Substitutions in an antibody Fv against a thioredoxin family protein

The target is a thioredoxin family protein from Actinomycetota: MRVELPYFDGCPNWQLADQRPRDALIQAGRDDVRVEHRRVTTPEQAQAAGFRGSPTVLVDGRDPFADQDAPVGLSCRVFRTEAGLAGAPTVEQLFRVLS

The starting Fv, numbered sequentially along each chain, is: VH: EVQLVQSGAEVKKPGASVKVSCKASGYTTTRPIIYWVRQAPGQGLEWIGEIILVFGKINFNEKFKSRATLTVDTSTSTAYLELSSLRSEDTAVYYCARRKGKFYWGQGTLVTVSS VL: DIQMTQSPSSLSASVGDRVTITCKASQNVSMLSAWFQQKPGKAPKGLIYSNSRLQSGVPSRFSGSGSGTDFTLTISSLQPEDFATYYCQQFYFYTTTFGQGTKVEIK

Folding the sequences together gives this model.
């Protein structure tokens, strides 16, 4: 299992989105799986990667939180959680995906 | 291979309660999601609820929320479903299932509710 | 609330046939679907998890595909032991729903 974190520096929530996948991996007994960071800095990189905002969490190259209506680009992303819209997925959401 | 062993068949009267157990095999360093599902005779699978022990989270199918209780005894690795105010339509085979990537199912527990 | 609509509800096929069962979710469930086989009088058995991952011990003639809302279970060459009812499941956050089942009968 490969976990990647494409991110844009202009969006502050990527650090939280990095910490939470690591916490979820530990809880799932997958502390051997590393979260690979991938910085996205230009609109051209965003287009080439299909990057629909920061942060993005990829599991085996797929986005479990995909919103097909979200535009490709260097924007800050929102996630639907039980408590409403947030800047990163919850540890529970990530646990469901990563376990 | 994970094994889930459930308690034996039960016969209950309307208005009673039943408590079904589901014991997981062995040692584990992980805390799975534990699902409870039932199947009435000749019918499909119906979700009752789930418990995610590591987050203390319990989610119910709204149909059962007022009558169902989910618990886990971590010292025995045993999950429990208690269903109260039983009706004849609660007659079903009750399954536990465990998810850790893969899905593993218990053998089922027949609960018969009859007068 | 997420509904899973499974088709067909039943089918008849010959040994060696390619069988395809589909499941449609009422909203995006991403990679959080699974497929189960159930024989009469027995507990369900896991076949496919995370949309397309084959569970260990399951024959390679079984495959899963799809994402988002549309999911497919394929049996590439039907065997006599594949005579069963098949269910799809979504377990997208906070709820779980099963398809109504597909009974596979061998001619």
């Amino acid at each position: 299992m490969r976990v990647e974190l494409p991110y844009f520096d202009g969006c502050p929530n990527w650090q939280l989105a990095d910490q939470r996948p690591r916490d979820a991996l530990i809880q799932a007994g997958r502390d051997d799986v590393r979260v690979e960071h991938r910085r996205v800095t230009t609109p051209e990189q965003a287009q080439a990667a299909g990057f629909r905002g920061s942060p993005t969490v990829l599991v085996d190259g797929r986005d479990p939180f995909a919103d097909q209506d979200a535009p490709v680009g260097l924007s800050c992303r929102v996630f639907r959680t039980e408590a409403g819209l947030a800047g990163a997925p919850t540890v529970e959401q990530l646990f469901r995906v990563l376990s | 291979e994970v094994q889930l062993v459930q308690s034996g068949a039960e016969v209950k009267k309307p208005g009673a309660s039943v408590k079904v157990s589901c014991k997981a095999s062995g040692y584990t360093t992980t805390r799975p999601i534990i699902y409870w599902v039932r199947q009435a005779p000749g019918q499909g699978l119906e979700w009752i609820g789930e418990i995610i022990l590591v987050f203390g989270k319990i989610n119910f199918n709204e149909k059962f929320k007022s009558r169902a209780t989910l618990t886990v005894d971590t010292s025995t690795s045993t999950a429990y479903l208690e269903l109260s105010s039983l009706r004849s339509e609660d007659t079903a085979v009750y399954y536990c299932a465990r998810r850790k990537g893969k899905f593993y199912w218990g053998q089922g527990t027949l609960v018969t509710v009859s007068s | 609330d997420i509904q899973m609509t499974q088709s067909p509800s039943s089918l008849s096929a010959s040994v060696g046939d390619r069988v395809t069962i589909t499941c449609k979710a009422s909203q995006n469930v991403s990679m959080l679907s699974a497929w189960f086989q159930q024989k009469p009088g027995k507990a369900p058995k896991g076949l496919i998890y995370s949309n397309s991952r084959l569970q260990s011990g399951v024959p390679s003639r079984f495959s899963g595909s799809g994402s988002g809302t549309d999911f497919t279970l394929t049996i590439s060459s039907l065997q006599p032991e594949d005579f069963a009812t098949y269910y799809c499941q979504q377990f997208y956050f906070y709820t779980t729903t099963f398809g109504q089942g597909t009974k596979v009968e061998i001619k």

Every structure and outcome here comes from computer prediction, and none has been measured in the laboratory.

1. We begin with light-chain Y94R, in CDR-L3, and predicted binding is essentially unchanged. The tyrosine packs against target E82; the arginine keeps that packing and adds a salt bridge. Elsewhere, heavy-chain Y35 gains a hydrogen bond to target R96, and light-chain N28 and R53 meet target Q68 and M1. Why no benefit? An exposed ion pair may only repay the cost of displacing water. The starting design remains our baseline.

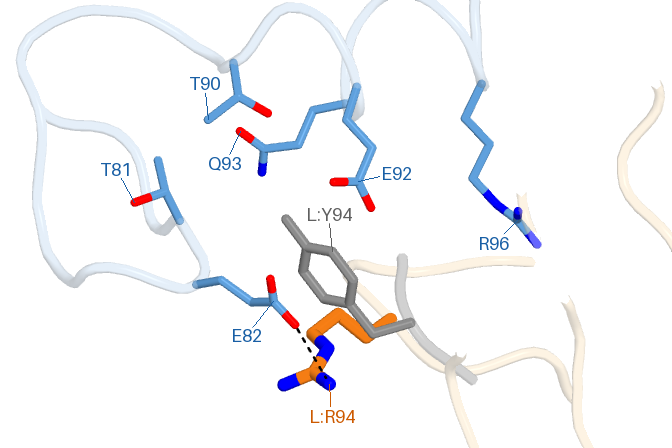
Light-chain Y94R beside target E82, E92 and Q93, with the old side chain in gray, the new one in orange and target residues in blue. In every panel, a dashed line is a polar contact in that particular model; the text counts only contacts that most of the models share.

2. Next comes heavy-chain R31H/P32A with light-chain N51F, and predicted affinity increases. In CDR-H1, R31 only grazes target Q27 and F95, whereas histidine hydrogen-bonds to the Q27 backbone and packs on A28 and G29, where a helix ends. Neither proline nor alanine at heavy-chain 32 makes steady contact. In CDR-L2, phenylalanine turns a glancing contact with target R62 into real packing, and heavy-chain F55 also picks up target Q27. Both new rings plausibly help, though we cannot divide the credit. This mutant becomes the baseline.

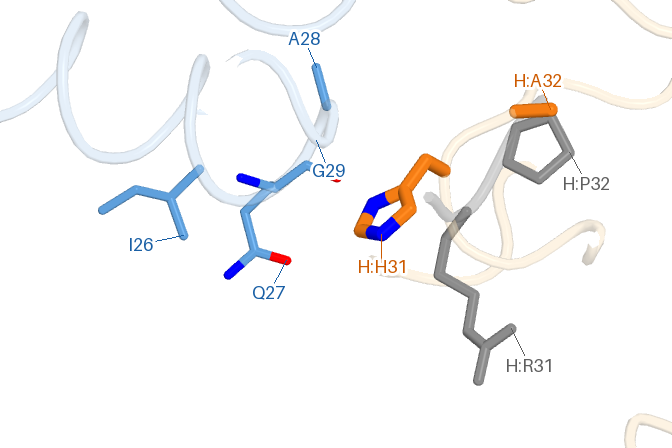
Heavy-chain R31H/P32A next to target I26, Q27, A28 and G29.

3. Light-chain R53L, in CDR-L2, is predicted to be tolerated, with no real gain or loss. The arginine forms a salt bridge with target D60, while leucine makes no lasting contact. A hydrogen bond from the light-chain G66 backbone to target R62 also disappears. We can infer that this salt bridge contributes little, and the baseline stays as it is.

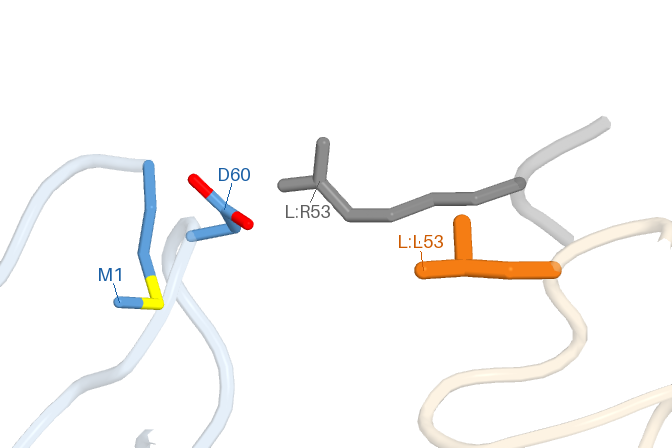
Light-chain R53L with target M1 and D60.

4. With heavy-chain V54A/K57L/K100R, the modelled interface deteriorates. In CDR-H2, V54 packs on target F95, but the smaller alanine touches Q27 instead. K57 bridges to target E82 and E92, and leucine merely rests against E92. In CDR-H3, R100 hydrogen-bonds to the backbone of target A28 and G29, improving on the lysine's faint contacts, and heavy-chain H31 and light-chain S30 gain bonds to the target backbone too. The CDR-H2 losses may outweigh these additions, although no substitution is isolated. We carry none forward.

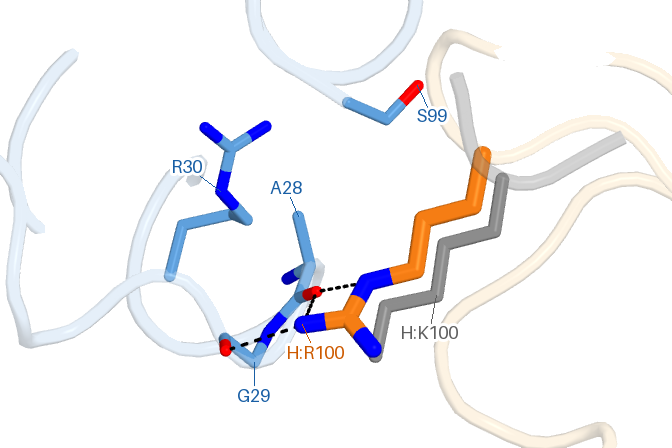
Heavy-chain K100R near target A28, G29, R30 and S99.

5. Light-chain L32W, in CDR-L1, makes the design less likely to bind, by the model. Leucine packs on target V97, and tryptophan reaches both V97 and P64, while the light-chain G66 bond to target R62 is lost. So the larger side chain touches more of the target and still does worse. Perhaps its bulk disturbs the neighboring fit, but the contacts do not settle that. We keep the leucine.

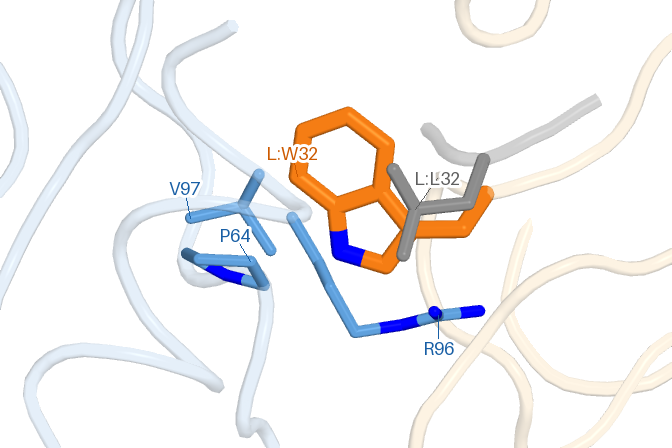
Light-chain L32W with target P64, R96 and V97.

6. For heavy-chain K100H, predicted binding is improved. The lysine in CDR-H3 only brushes target A28 and S99; histidine makes a hydrogen bond to the A28 backbone. This substitution stands alone, so the gain belongs to it. A compact, fairly rigid side chain probably suits the exposed backbone at this helix end. Arginine also reaches that backbone in mutant 4, but its companions there obscure its effect. H100 joins the baseline.

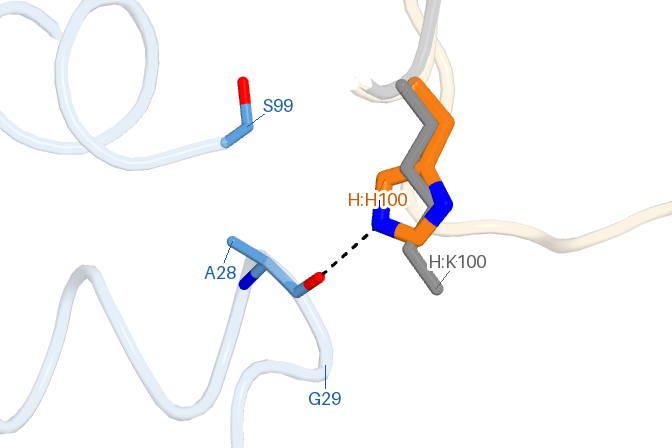
Heavy-chain K100H beside target A28, G29 and S99.

7. Now we combine heavy-chain F55A with light-chain V29Q/F91E, and predicted affinity decreases. F55, in CDR-H2, lies across target Q27, V91, E92 and F95, and alanine loses that whole patch. Light-chain Q29 just skims target A66, where valine had no steady partner. In CDR-L3, E91 replaces packing on target R96 with a salt bridge, and heavy-chain N59 gains a hydrogen bond to target E92. The missing ring is the likeliest cause, though it is not tested alone here. The baseline stands.

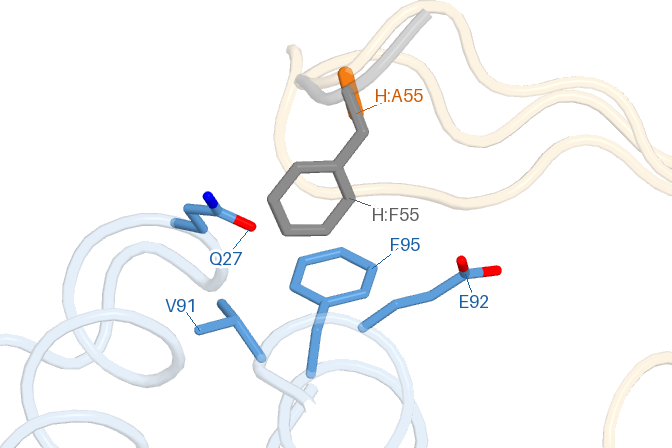
Heavy-chain F55A with target Q27, V91, E92 and F95.

8. Heavy-chain I52V with light-chain N28K/Y94R is predicted to be severely damaging, and the Fv settles in a different pose. I52, in CDR-H2, packs on target E92 and F95, but V52 ends up against Q45 and A48. Light-chain 94 leaves target E82 and E92 for A48 and the A49 backbone, and K28 loses the asparagine's weak contacts with target A66 and D67. Since Y94R alone is tolerated in the starting design, suspicion falls on the other substitutions or on the combination. We set this mutant aside.

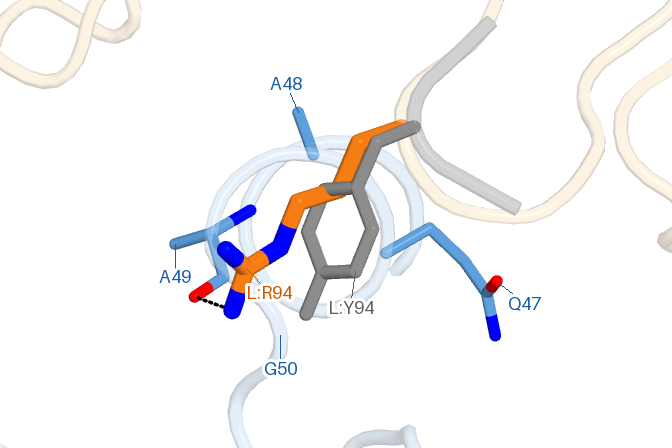
Light-chain Y94R near target Q47, A48, A49 and G50, with the old binder laid onto the new pose.

9. Predicted binding is sharply reduced by heavy-chain V54W/R99L with light-chain Y94W. The model cannot place this Fv reliably, so we can discuss only what is replaced. V54 packs on target Q27 and F95, and Y94 on E82 and E92; tryptophan could crowd either site. R99, in CDR-H3, hydrogen-bonds to target S99 and the R96 backbone, which a leucine side chain cannot do. Any of these could be responsible, and the baseline is retained.

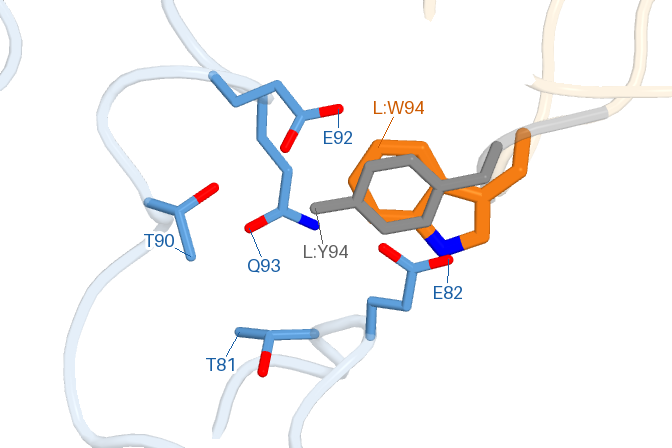
Light-chain Y94W with target T81, E82, E92 and Q93.

10. With heavy-chain F55P on its own, predicted affinity drops steeply, and no dependable binding mode emerges. Proline removes the ring that covers target Q27, V91, E92 and F95, and it also restricts the CDR-H2 backbone. Together with mutant 7, this suggests that the aromatic packing matters, with proline possibly distorting the loop as well. F55 stays.

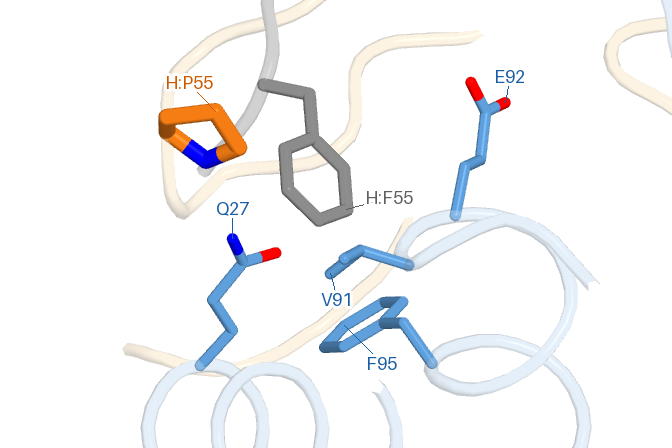
Heavy-chain F55P with target Q27, V91, E92 and F95.

11. Heavy-chain K57G/R99F with light-chain V29Y is far less likely to bind, by the model. Again the placement is too uncertain to give new contacts. Glycine cannot replace the lysine's salt bridges to target E82 and E92, and phenylalanine cannot supply the arginine's hydrogen bonds to target R96 and S99. Tyrosine adds bulk in CDR-L1, where valine has no steady target contact. Losing both basic side chains is a plausible explanation, but remains an inference. We keep the baseline.

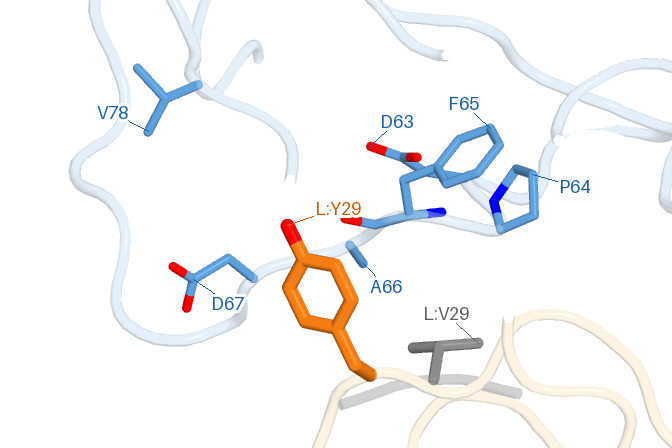
Light-chain V29Y near target D63 through D67 and V78, with the mutant laid onto the earlier design's pose.

12. Here we take heavy-chain H31R with light-chain M31G/F93L, and predicted binding is reduced. The restored arginine keeps the histidine's contacts with target Q27, A28 and G29 and adds a bond to the I26 backbone. Light-chain G31 gives up packing on target F65. In CDR-L3, F93 packs on target R80 and T81, whereas L93 uses its backbone to hydrogen-bond to R96. Light-chain F91 loses its hold on target R96, while light-chain S30 gains contacts with target P64 and A66, and L32 with V97. These mixed changes do not clearly explain the decline, and none is adopted.

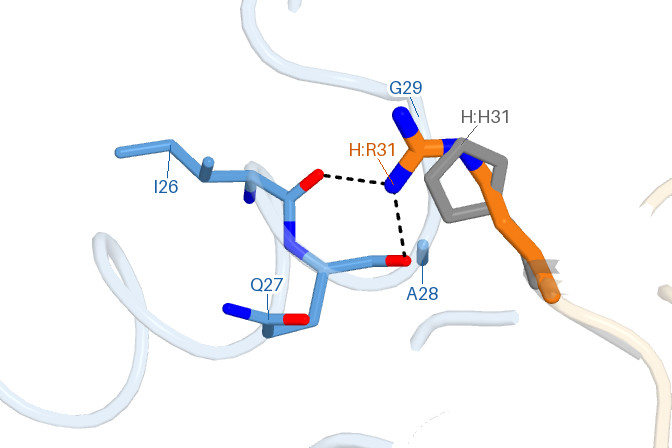
Heavy-chain H31R beside target I26, Q27, A28 and G29.

13. The modelled interface deteriorates badly with heavy-chain K57Y and light-chain N28D/R53N, leaving no trustworthy pose. Tyrosine removes the positive charge facing target E82 and E92. Light-chain D28 puts an acid near target D67, which could repel it, and N53 replaces the arginine that contacts target M1 and D60. Because R53L is tolerated earlier, the other substitutions seem the stronger suspects. The baseline does not change.

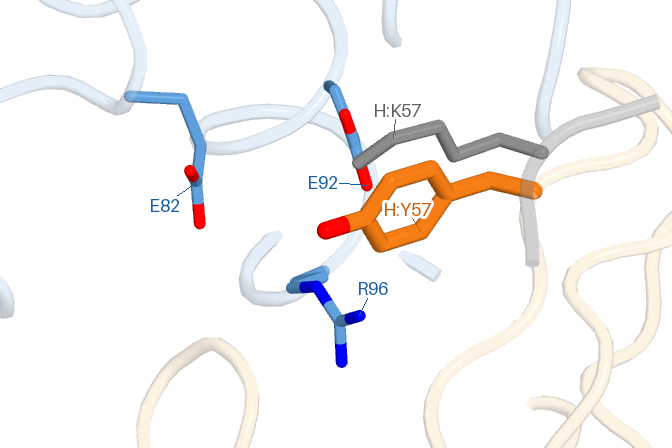
Heavy-chain K57Y with target E82, E92 and R96.

14. Heavy-chain Y35F/F55P with light-chain Y94F brings a large decrease in predicted affinity. Without its hydroxyl, heavy-chain 35 loses its hydrogen bond to target R96. P55 scarcely reaches target Q27, and neighboring V54 comes off F95. Light-chain F94 still packs on target E82 and E92 and adds Q93. Among other shifts, heavy-chain N59 bonds to target E92, but heavy-chain E50 sits unfavorably close to that same acid. F55P is very damaging by itself, so we learn little about its companions, and all are dropped.

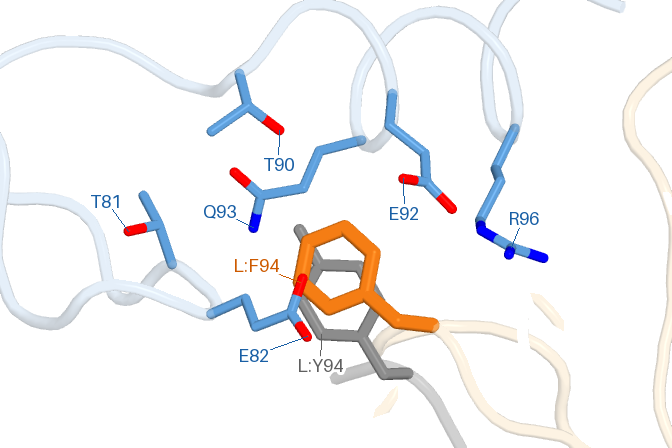
Light-chain Y94F with target T81, E82, E92, Q93 and R96.

15. Light-chain T96V, in CDR-L3, is predicted to be damaging. Neither side chain touches the target steadily. Elsewhere, light-chain S30 and L32 gain packing on target P64 and V97, and R53 loses M1, which hardly accounts for the result. Valine has much the same shape as threonine, so the hydroxyl may help organize the loop or its polar surroundings. We retain the threonine.

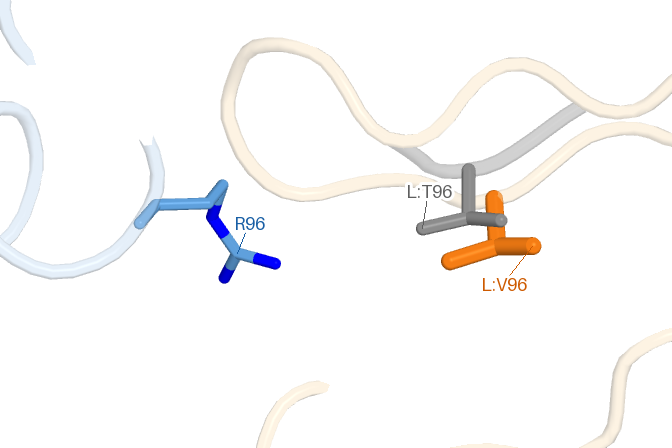
Light-chain T96V with target R96.

16. With light-chain M31G/F91T/F93D, the modelled interface improves. Glycine trades packing on target F65 for a faint contact with P64. T91 still packs on target R96, and D93 gives up the phenylalanine's contacts with R80 and T81, its backbone now bonding to R96. Heavy-chain I52 gains target R96, heavy-chain N59 bonds to E92, and light-chain N28 pairs backbone to backbone with Q68. The bonds from heavy-chain R99 to target S99 and from light-chain G66 to R62 are lost. Smaller, polar CDR-L3 residues may let target R96 settle more closely. Yet mutant 12 shares both M31G and the backbone bond at 93, so neither guarantees a gain, and the credit goes to the combination. It becomes the baseline.

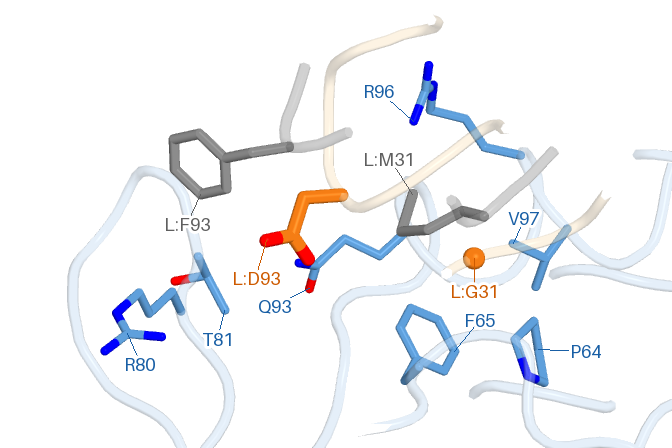
Light-chain M31G/F93D with target P64, F65, R80, T81, Q93, R96 and V97.

That baseline is the best design overall, with a confidently modelled interface and predicted binding far better than at the start. It carries heavy-chain R31H/P32A/K100H and light-chain M31G/N51F/F91T/F93D: VH: EVQLVQSGAEVKKPGASVKVSCKASGYTTTHAIIYWVRQAPGQGLEWIGEIILVFGKINFNEKFKSRATLTVDTSTSTAYLELSSLRSEDTAVYYCARRHGKFYWGQGTLVTVSS VL: DIQMTQSPSSLSASVGDRVTITCKASQNVSGLSAWFQQKPGKAPKGLIYSFSRLQSGVPSRFSGSGSGTDFTLTISSLQPEDFATYYCQQTYDYTTTFGQGTKVEIK

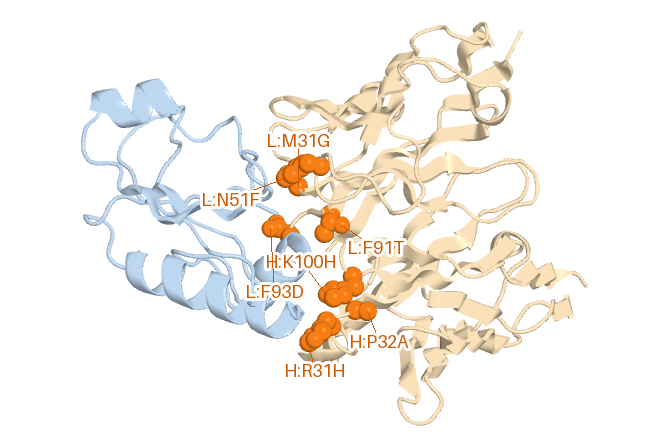
The final complex, with the target in pale blue, the binder in pale orange and side chains that differ from the start as orange spheres.

So what does this target want? The predictions favor a binder centered on the helix bearing target E92, F95 and R96. F95 takes hydrophobic packing from heavy-chain I33, I52, V54 and F55, with the best evidence for the aromatic ring at 55. R96 takes a polar surround: a salt bridge from heavy-chain E50, a bond from heavy-chain R99 to its backbone, and hydrogen bonds from light-chain T96 and the backbones of D93 and T95. The acidic pair, target E82 and E92, is met by the positive heavy-chain K57 and by light-chain Y94, where arginine is also tolerated.

At the edges, the predictions favor histidines at heavy-chain 31 and 100 for the backbone of target Q27 and A28, a ring at light-chain 51 against target V59, R62 and P64, and a moderate-sized leucine at light-chain 32 against target V97. They disfavor proline at heavy-chain 55, tryptophan at light-chain 32 and valine at light-chain 96. Replacing heavy-chain K57 or R99 also looks risky, although both are changed only in combinations. And an extra salt bridge or a larger contact patch does not by itself improve predicted binding.